The target was a restriction endonuclease from Streptomycetaceae.

Target sequence: MKQLAAMSATGFEQACADLLARDGFRSTRRVGGAGDLGVDVTARDDAGRLLILQCKQYQNPVGSGHVQKFNGTARLHHGADLPIMIGLNGFTQPAVDFAQYHQLILMGRPELKKWAHGQHLYDVLGIEDSTQ

Starting minibinder: NEEEGGESEEQDLENLEELLKNVRVEGALARMREALEEMLRRSARGDRERIEAAIRAVDEASAQMAALREKLP

Backbone model:
């Protein structure tokens, strides 16, 4: 895909890292390469909560298998307080159901557009910003 | 919107990609501004005016990018 017609996976991840930095999250870092499977961007909020983002550019909705793997990597292995998966073309209903049951945050295109347009991530996702 | 006058799936994705490219430029400008602020804190008196002018230029570019972003779907 061309840069003008489509954003690379690295470009998408960097945009998310830039948005986190814009919103004031600390220690914002894009995790490059194949070394950290299922973890694309990390950051912390002012309360010290660990955010872990995985960005999916799949043309089809993201299925529950991908969400299950993310739960294992981000939540269980790395201890994310806010594991967020971003799917440009949405998620299947089984994926949504799994994420709801395990308290994984799914972010689709409408939410990403609001975030990119200037809304703070927590406002977009309805997360209370407990900064003390 | 009607499908003829509204966004198609392909157009919506293209608009989002343009929006995210805009976000990346704004991010680069923000990092540049931070570097200039650090230089300003350490600068000799004679350099401060040039650094302040660079910061104003970065702020103007950032405002233009934000305005473009607000006009994107």
């Amino acid at each position: 895909m061309k840069q003008l017609a489509a954003m690379s996976a690295t470009g998408f991840e960097q945009a998310c890292a830039d948005l986190l930095a814009r919103d004031g999250f600390r220690s914002t870092r894009r995790v490059g390469g194949a070394g950290d499977l299922g973890v694309d961007v990390t950051a912390r909020d002012d309360a010290g909560r660990l955010l872990i983002l995985q960005c999916k550019q799949y043309q089809n909705p993201v299925g529950s298998g991908h969400v299950q793997k993310f739960n294992g990597t981000a939540r269980l292995h790395h201890g994310a307080d806010l594991p967020i998966m971003i799917g440009l073309n949405g998620f299947t209903q089984p994926a949504v159901d799994f994420a709801q049951y395990h308290q994984l945050i799914l972010m689709g295109r409408p939410e990403l557009k609001k975030w990119a347009h200037g809304q703070h991530l927590y406002d977009v996702l309805g997360i209370e910003d407990s900064t003390q | 919107n009607e499908e003829e006058g509204g966004e198609s799936e392909e157009q919506d994705l293209e608009n989002l990609e343009e929006l995210l490219k805009n976000v990346r430029v704004e991010g680069a400008l923000a990092r540049m501004r931070e570097a200039l602020e650090e230089m300003l804190r350490r600068s000799a008196r004679g350099d401060r005016e040039r650094i302040e002018a660079a910061i104003r230029a970065v702020d103007e570019a950032s405002a233009q990018m934000a305005a473009l972003r607000e006009k994107l779907p």

Every structure here was generated by a model, and every effect on binding was predicted from those structures, not measured.

## Round 1: L19→E

We begin with L19→E, in the binder's first helix, which was predicted to impair binding. The leucine had rested against the target's A116 and H117. Glutamate offered H117 a hydrogen bond but gave up that nonpolar contact, and the binder's R69 and P73 lost their hydrogen bonds to H117. This patch probably suited a greasy side chain better than a charged one, and the starting design remained the baseline.

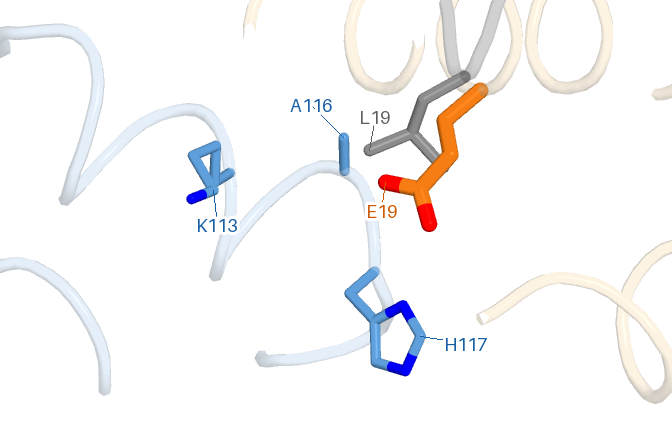
L19→E beside target K113, A116 and H117, with the old side chain in gray, the new one in orange and target residues in blue. Only one of the repeated predictions is pictured each time, with dashes for its possible hydrogen bonds; the text goes by what most predictions agree on, which may be fewer bonds.

## Round 2: L20→F

One position along, L20→F left predicted affinity about where it was. Leucine sat among the target's M7, F12 and A15, and the larger ring also reached target L19, L112 and A116. So this hydrophobic hollow had room for an aromatic group, but touching more of it brought no clear reward. Leucine stayed.

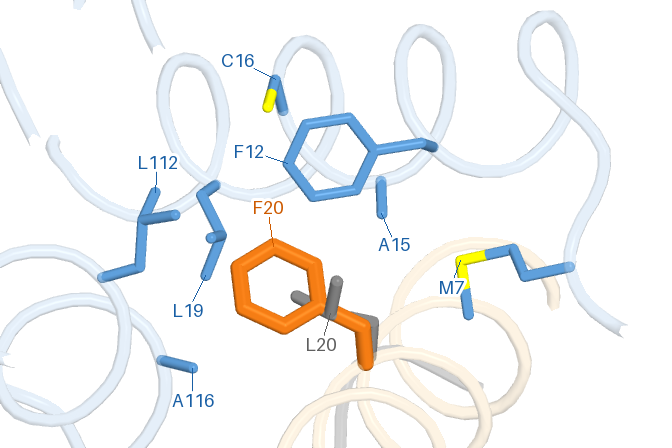
L20→F among target M7, F12, A15, L19, L112 and A116.

## Round 3: E14→K

The charge reversal E14→K made no real difference to the prediction. Although it lay in the first helix, neither side chain held a lasting contact with the target, so the charge presumably mattered little. The baseline was unchanged.

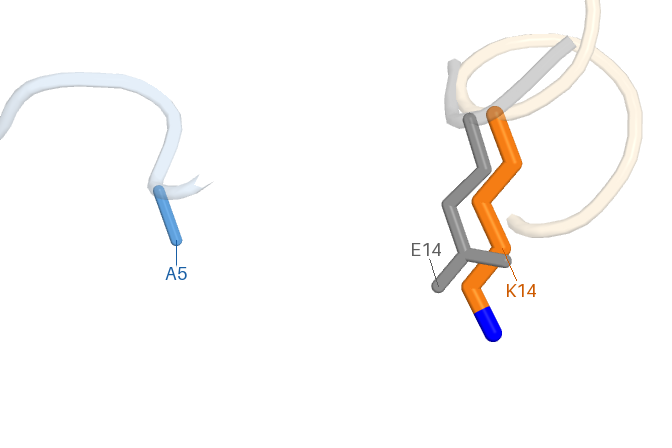
E14→K, with target A5 nearby.

## Round 4: E38→D

With E38→D, predicted binding held level. The substitution shortened an acidic side chain farther along the same helix, out of contact with the target in either form. It was not adopted here.

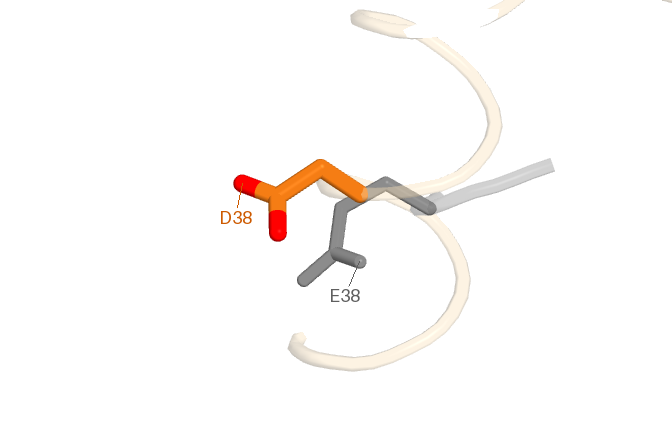
E38→D, with no target residue close enough to be drawn.

## Round 5: E17→H + L19→M + R31→P

The combination E17→H + L19→M + R31→P came out behind in the prediction and was dropped. The binder's E17 had hydrogen-bonded to the backbone of target A6, whereas histidine simply leaned on target M7. Methionine preserved the leucine's contacts with target A116 and H117. Proline removed the salt bridge from R31 to target D18, and it also tends to disrupt a helix. Either lost polar link could have mattered, but we cannot divide the blame.

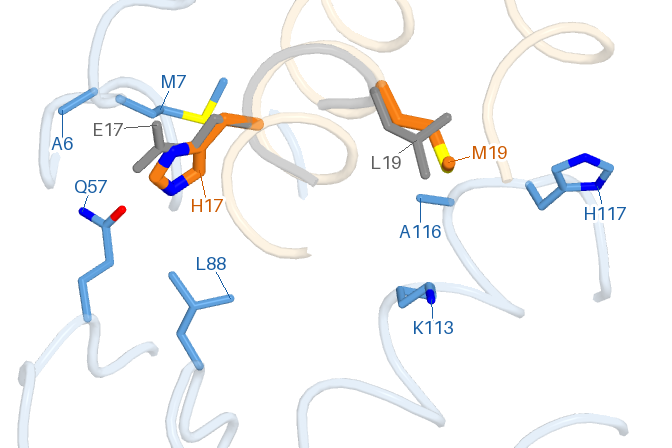
E17→H and L19→M, with target residues including A6, M7, A116 and H117.

## Round 6: L13→F + L19→F + L72→Y

Predicted affinity fell steeply with L13→F + L19→F + L72→Y. In the baseline, these leucines met the target at R109, at A116 and H117, and through a backbone hydrogen bond to H117, respectively. The variant could not be placed reliably, so we have no new contacts to read. The aromatic rings may have crowded the interface, though none was tested alone. The leucines were retained.

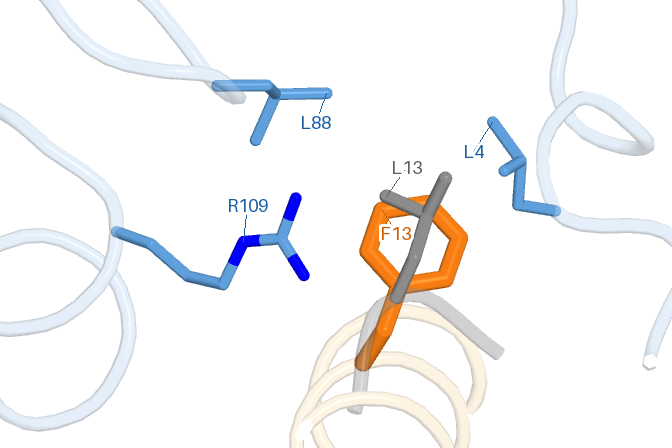
L13→F near target L4, L88 and R109.

## Round 7: E9→W + K21→T + L72→H

Next came E9→W + K21→T + L72→H, predicted to impair binding. Tryptophan lay against target R109 but could not replace the glutamate's salt bridge. Threonine only grazed target M7, where lysine had rested. Near the binder's C-terminus, H72 scarcely reached target H117, and the hydrogen bonds to that residue from positions 69, 72 and 73 disappeared. The interface seemed to loosen at both ends, and the set was discarded.

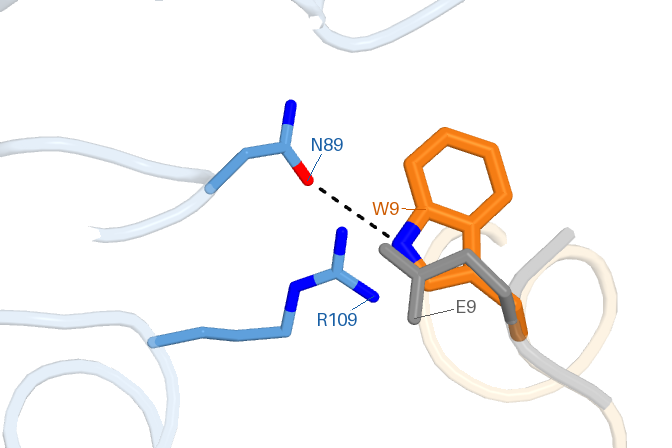
E9→W beside target N89 and R109.

## Round 8: D12→E

D12→E finished even with the baseline in the prediction. The binder's aspartate formed salt bridges with target R109 and K113, while the longer glutamate kept only the one to R109. An acid of either length apparently served this basic patch, and aspartate stayed.

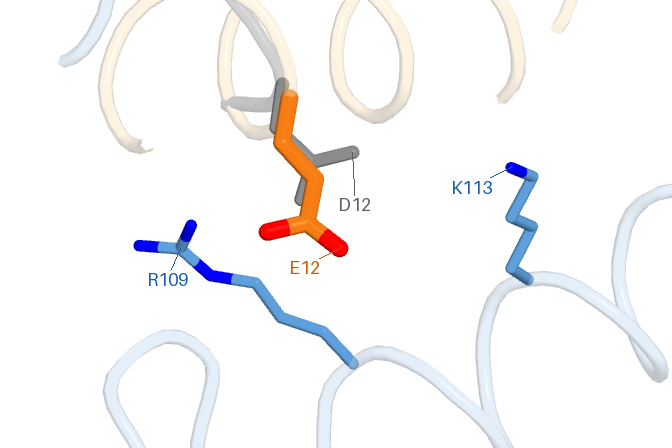
D12→E facing target R109 and K113.

## Round 9: L20→F + R24→M + L72→M

Together, L20→F + R24→M + L72→M produced no appreciable change in predicted affinity. Phenylalanine again spread across the hydrophobic hollow. M24 kept the arginine's contact with target G11 and exchanged target A15 for M7, while M72 lost the backbone hydrogen bond to target H117. The binder's E9 also traded its salt bridge with target R109 for a backbone hydrogen bond. Gains and losses may have cancelled, or each may have been small. Nothing was carried forward.

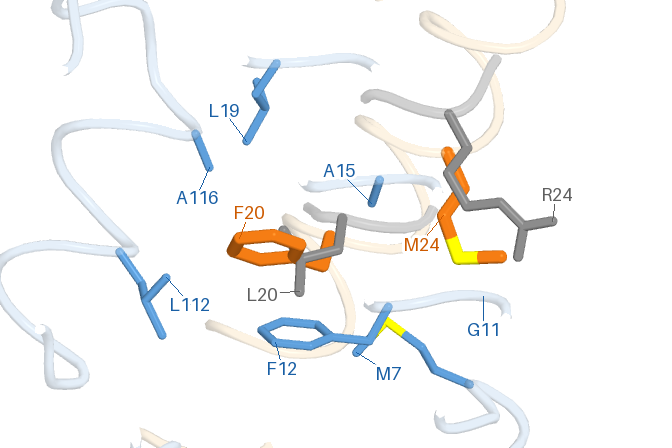
L20→F and R24→M, with target residues including M7, G11, F12, A15 and L112.

## Round 10: L16→Q

The single substitution L16→Q came out far behind in the prediction. This first-helix leucine had nestled against target L112 and the side chains of R109 and K113, whose long stems are nonpolar despite their charged tips. With glutamine, no trustworthy binding arrangement emerged. Since the two residues are similar in size, the likely problem was a polar amide in a place that needed hydrocarbon. L16 was kept.

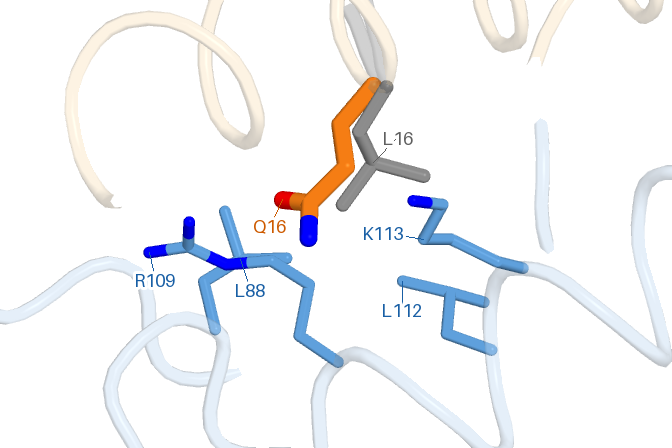
L16→Q, with the variant laid onto the earlier design's pose, near target L88, R109, L112 and K113.

## Round 11: E7→R

Predicted binding was essentially unmoved by E7→R. The position lay in the binder's N-terminal loop, where neither charge found a steady partner on the target. The baseline stood.

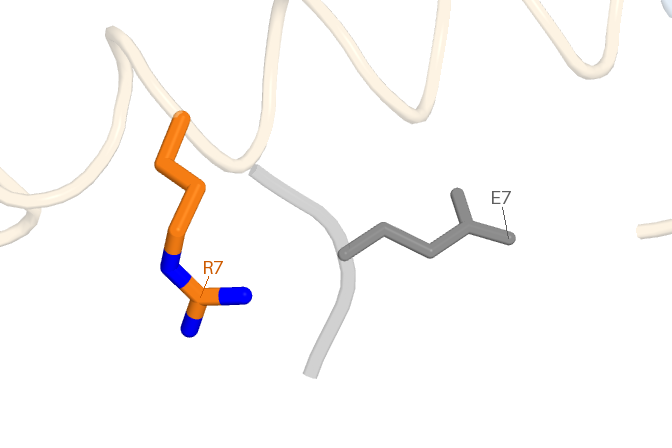
E7→R, with the old binder laid onto the new pose and no target residue near enough to show.

## Round 12: R45→G

R45→G was predicted to improve binding, and it became the new baseline. The contacts do not explain why, since neither residue engaged the target. Position 45 sat in the loop between the binder's helices, and glycine can adopt backbone angles that other residues find awkward. An easier turn is therefore possible, but that is conjecture.

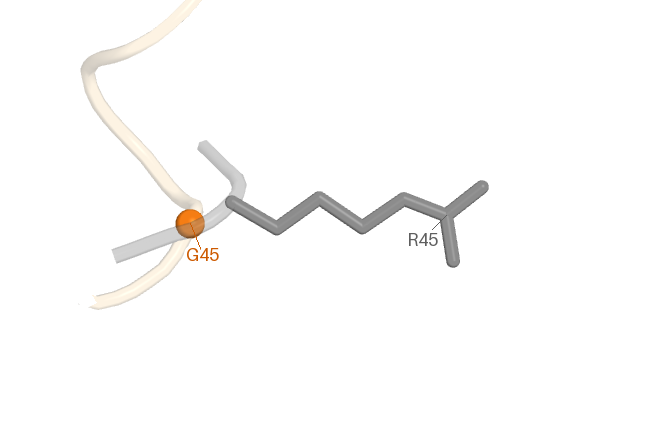
R45→G, with the old binder laid onto the new pose and no target residue within drawing range.

## Round 13: L13→Q + L20→F + L68→E

Against that baseline, L13→Q + L20→F + L68→E lowered predicted affinity and was set aside. Glutamine stayed against target R109 and added a hydrogen bond to it, and phenylalanine extended to target L19 and A116 as before. Position 68, in the second helix, had no lasting target contact either way. Nothing here accounts for the decline, although a charge replacing L68 might have disturbed the binder's own fold.

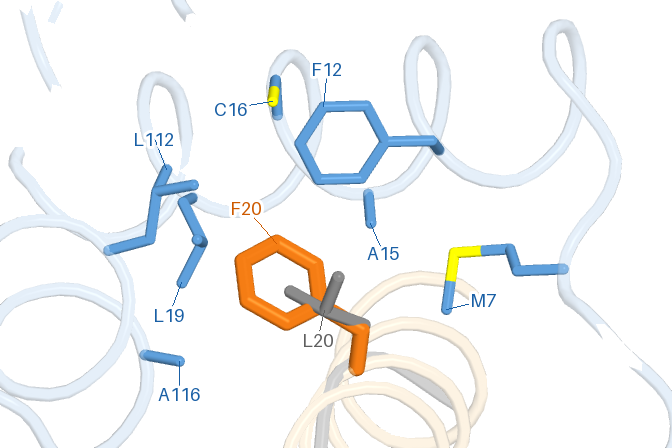
L20→F surrounded by target M7, F12, A15, L19, L112 and A116.

## Round 14: K21→A + E38→D + E52→R

The prediction for K21→A + E38→D + E52→R roughly matched the baseline, which stayed in place. Alanine gave up the lysine's contacts with target A6 and M7, while positions 38 and 52 remained clear of the target. That suggests the binder's K21 was contributing little.

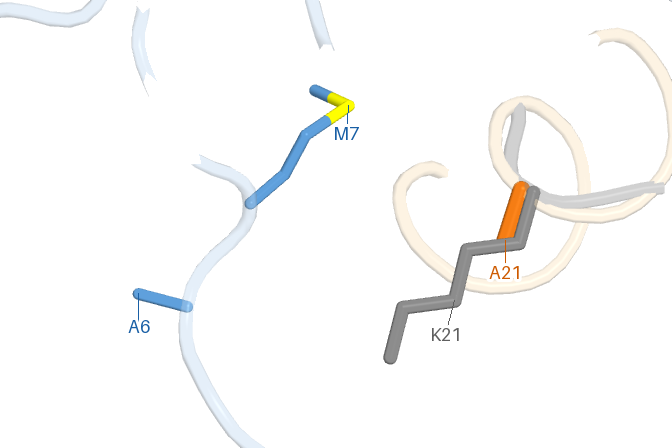
K21→A next to target A6 and M7.

## Round 15: D12→T + E17→H + V23→M

D12→T + E17→H + V23→M was predicted to impair binding severely. Threonine forfeited the salt bridges to target R109 and K113, and histidine lost the hydrogen bond to the backbone of target A6. Methionine kept the valine's contact with target L19 but met R22 in place of A116, and the binder's R69 now sat near the like charge of target R22. Removing both acidic anchors is a plausible cause, though the bulkier methionine may have contributed. None was kept.

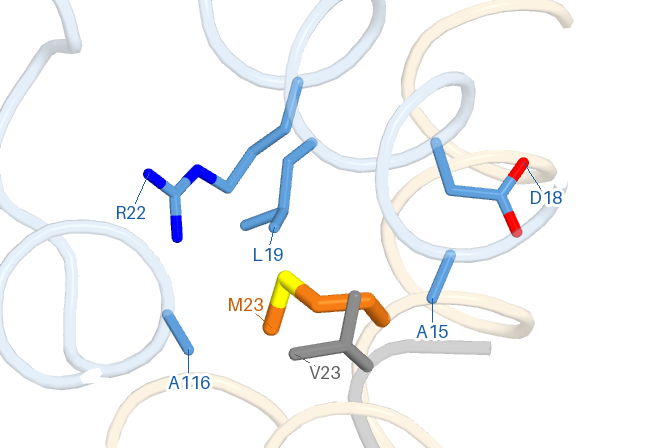
V23→M near target A15, D18, L19, R22 and A116.

## Round 16: L13→Q

On its own, L13→Q neither raised nor lowered predicted affinity noticeably. Glutamine hydrogen-bonded to target R109 where leucine had leaned on it, and the binder's L72 lost its hydrogen bond to target H117. Leucine stayed, but position 13 evidently tolerated polarity. Because L20→F had also been neutral alone, suspicion for round 13 shifts toward L68→E or the combination itself.

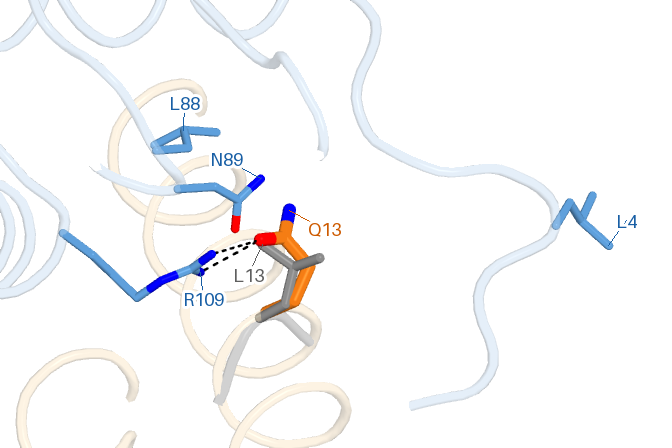
L13→Q among target L4, L88, N89 and R109.

## Round 17: V23→A + E34→M + E38→D

V23→A + E34→M + E38→D came out ahead in the prediction, and all three entered the baseline. Alanine still touched target L19 but no longer A116. M34 brushed target A21 and F25, where glutamate had made no steady contact, and D38 stayed off the interface. Elsewhere, the binder's D12 settled against target K113, L13 reached target K2, and E17 gained a hydrogen bond to the backbone of target M7, while a few contacts lapsed, including that of binder P73 with target H117.

A smaller residue at 23 may have let the helix reseat itself. E38→D had been neutral alone, which points toward the other substitutions without separating them.

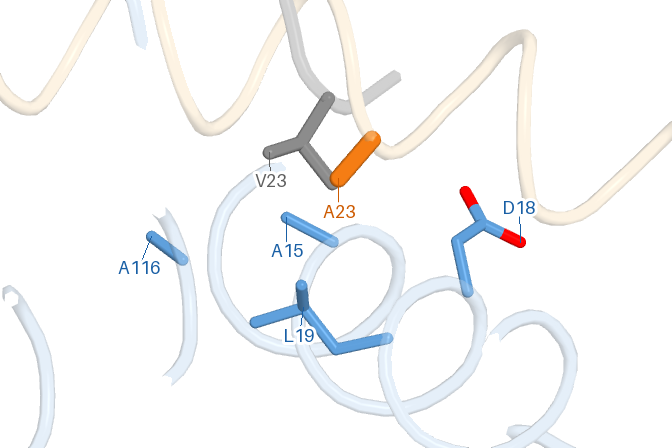
V23→A beside target A15, D18, L19 and A116.

## Round 18: L13→A + E17→K + R69→A

With L13→A + E17→K + R69→A, predicted affinity fell, and the set was not adopted. L13 had been touching target K2, Q3, L88 and R109, but alanine only skimmed R109. E17 had hydrogen-bonded to the backbone of target A5, A6 and M7. Lysine, whose side chain cannot accept hydrogen bonds, hardly engaged that loop.

A69 escaped the arginine's proximity to target R22 and still bonded to target H117 through its backbone, but lost target G118. The binder's E9 also lost its salt bridge to target R109. Weakened contacts along the first helix probably contributed, though no substitution was isolated.

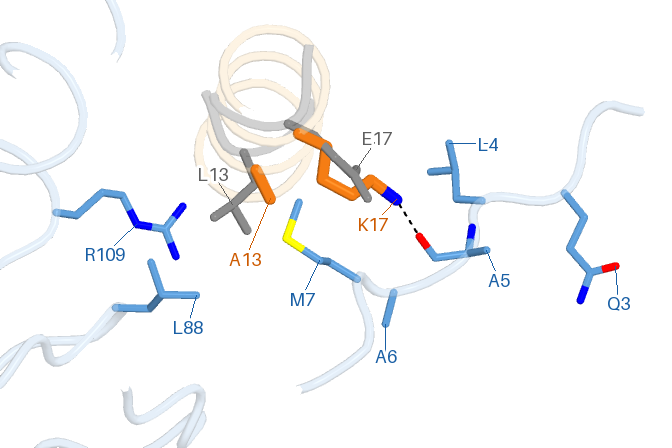
L13→A and E17→K, with target Q3, L4, A5, A6, M7, L88 and R109.

## The final design

The best design overall was the baseline from round 17, carrying V23→A + E34→M + E38→D + R45→G. It came out far ahead of the start in the prediction, with a confidently modelled interface.

Final sequence: NEEEGGESEEQDLENLEELLKNARVEGALARMRMALEDMLRRSAGGDRERIEAAIRAVDEASAQMAALREKLP

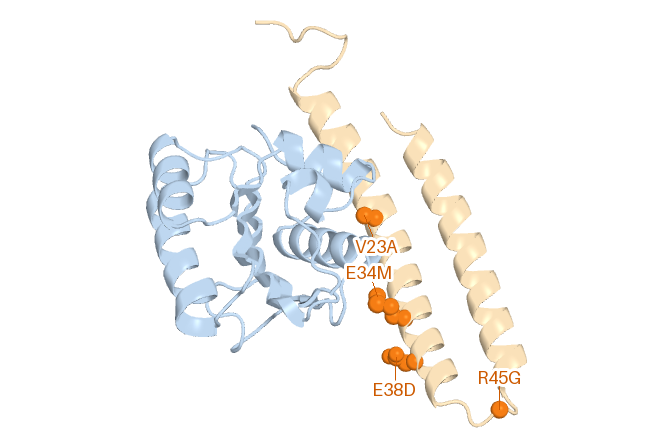
The final complex, with the target in pale blue, the binder in pale orange and side chains that differ from the start as orange spheres.

## What this target wants

The predictions favored a helix with a nonpolar center. Binder L16, against target L4, L112 and K113, made the strongest case for a hydrophobic side chain. Position 19 did best as leucine beside target A116 and H117, while position 20 accepted leucine or phenylalanine against target M7, F12 and A15. Position 13 took leucine or glutamine. A small residue at 23, methionine at 34 and glycine in the connecting loop accompanied the predicted gains, though only the glycine was tested alone.

Around that center, the predictions favored acids at binder positions 9 and 12 for the basic patch of target R109 and K113, glutamate at 17 for the target's N-terminal backbone, and arginine at 31 for target D18. That support came largely from combined substitutions. The binder's C-terminal end also held target H117, although some of those bonds proved dispensable.

The predictions argued against a polar residue at 16, an acid at 19, several aromatic substitutions at once, and stripping away the charged anchors together. Extra contacts alone did not guarantee higher predicted affinity.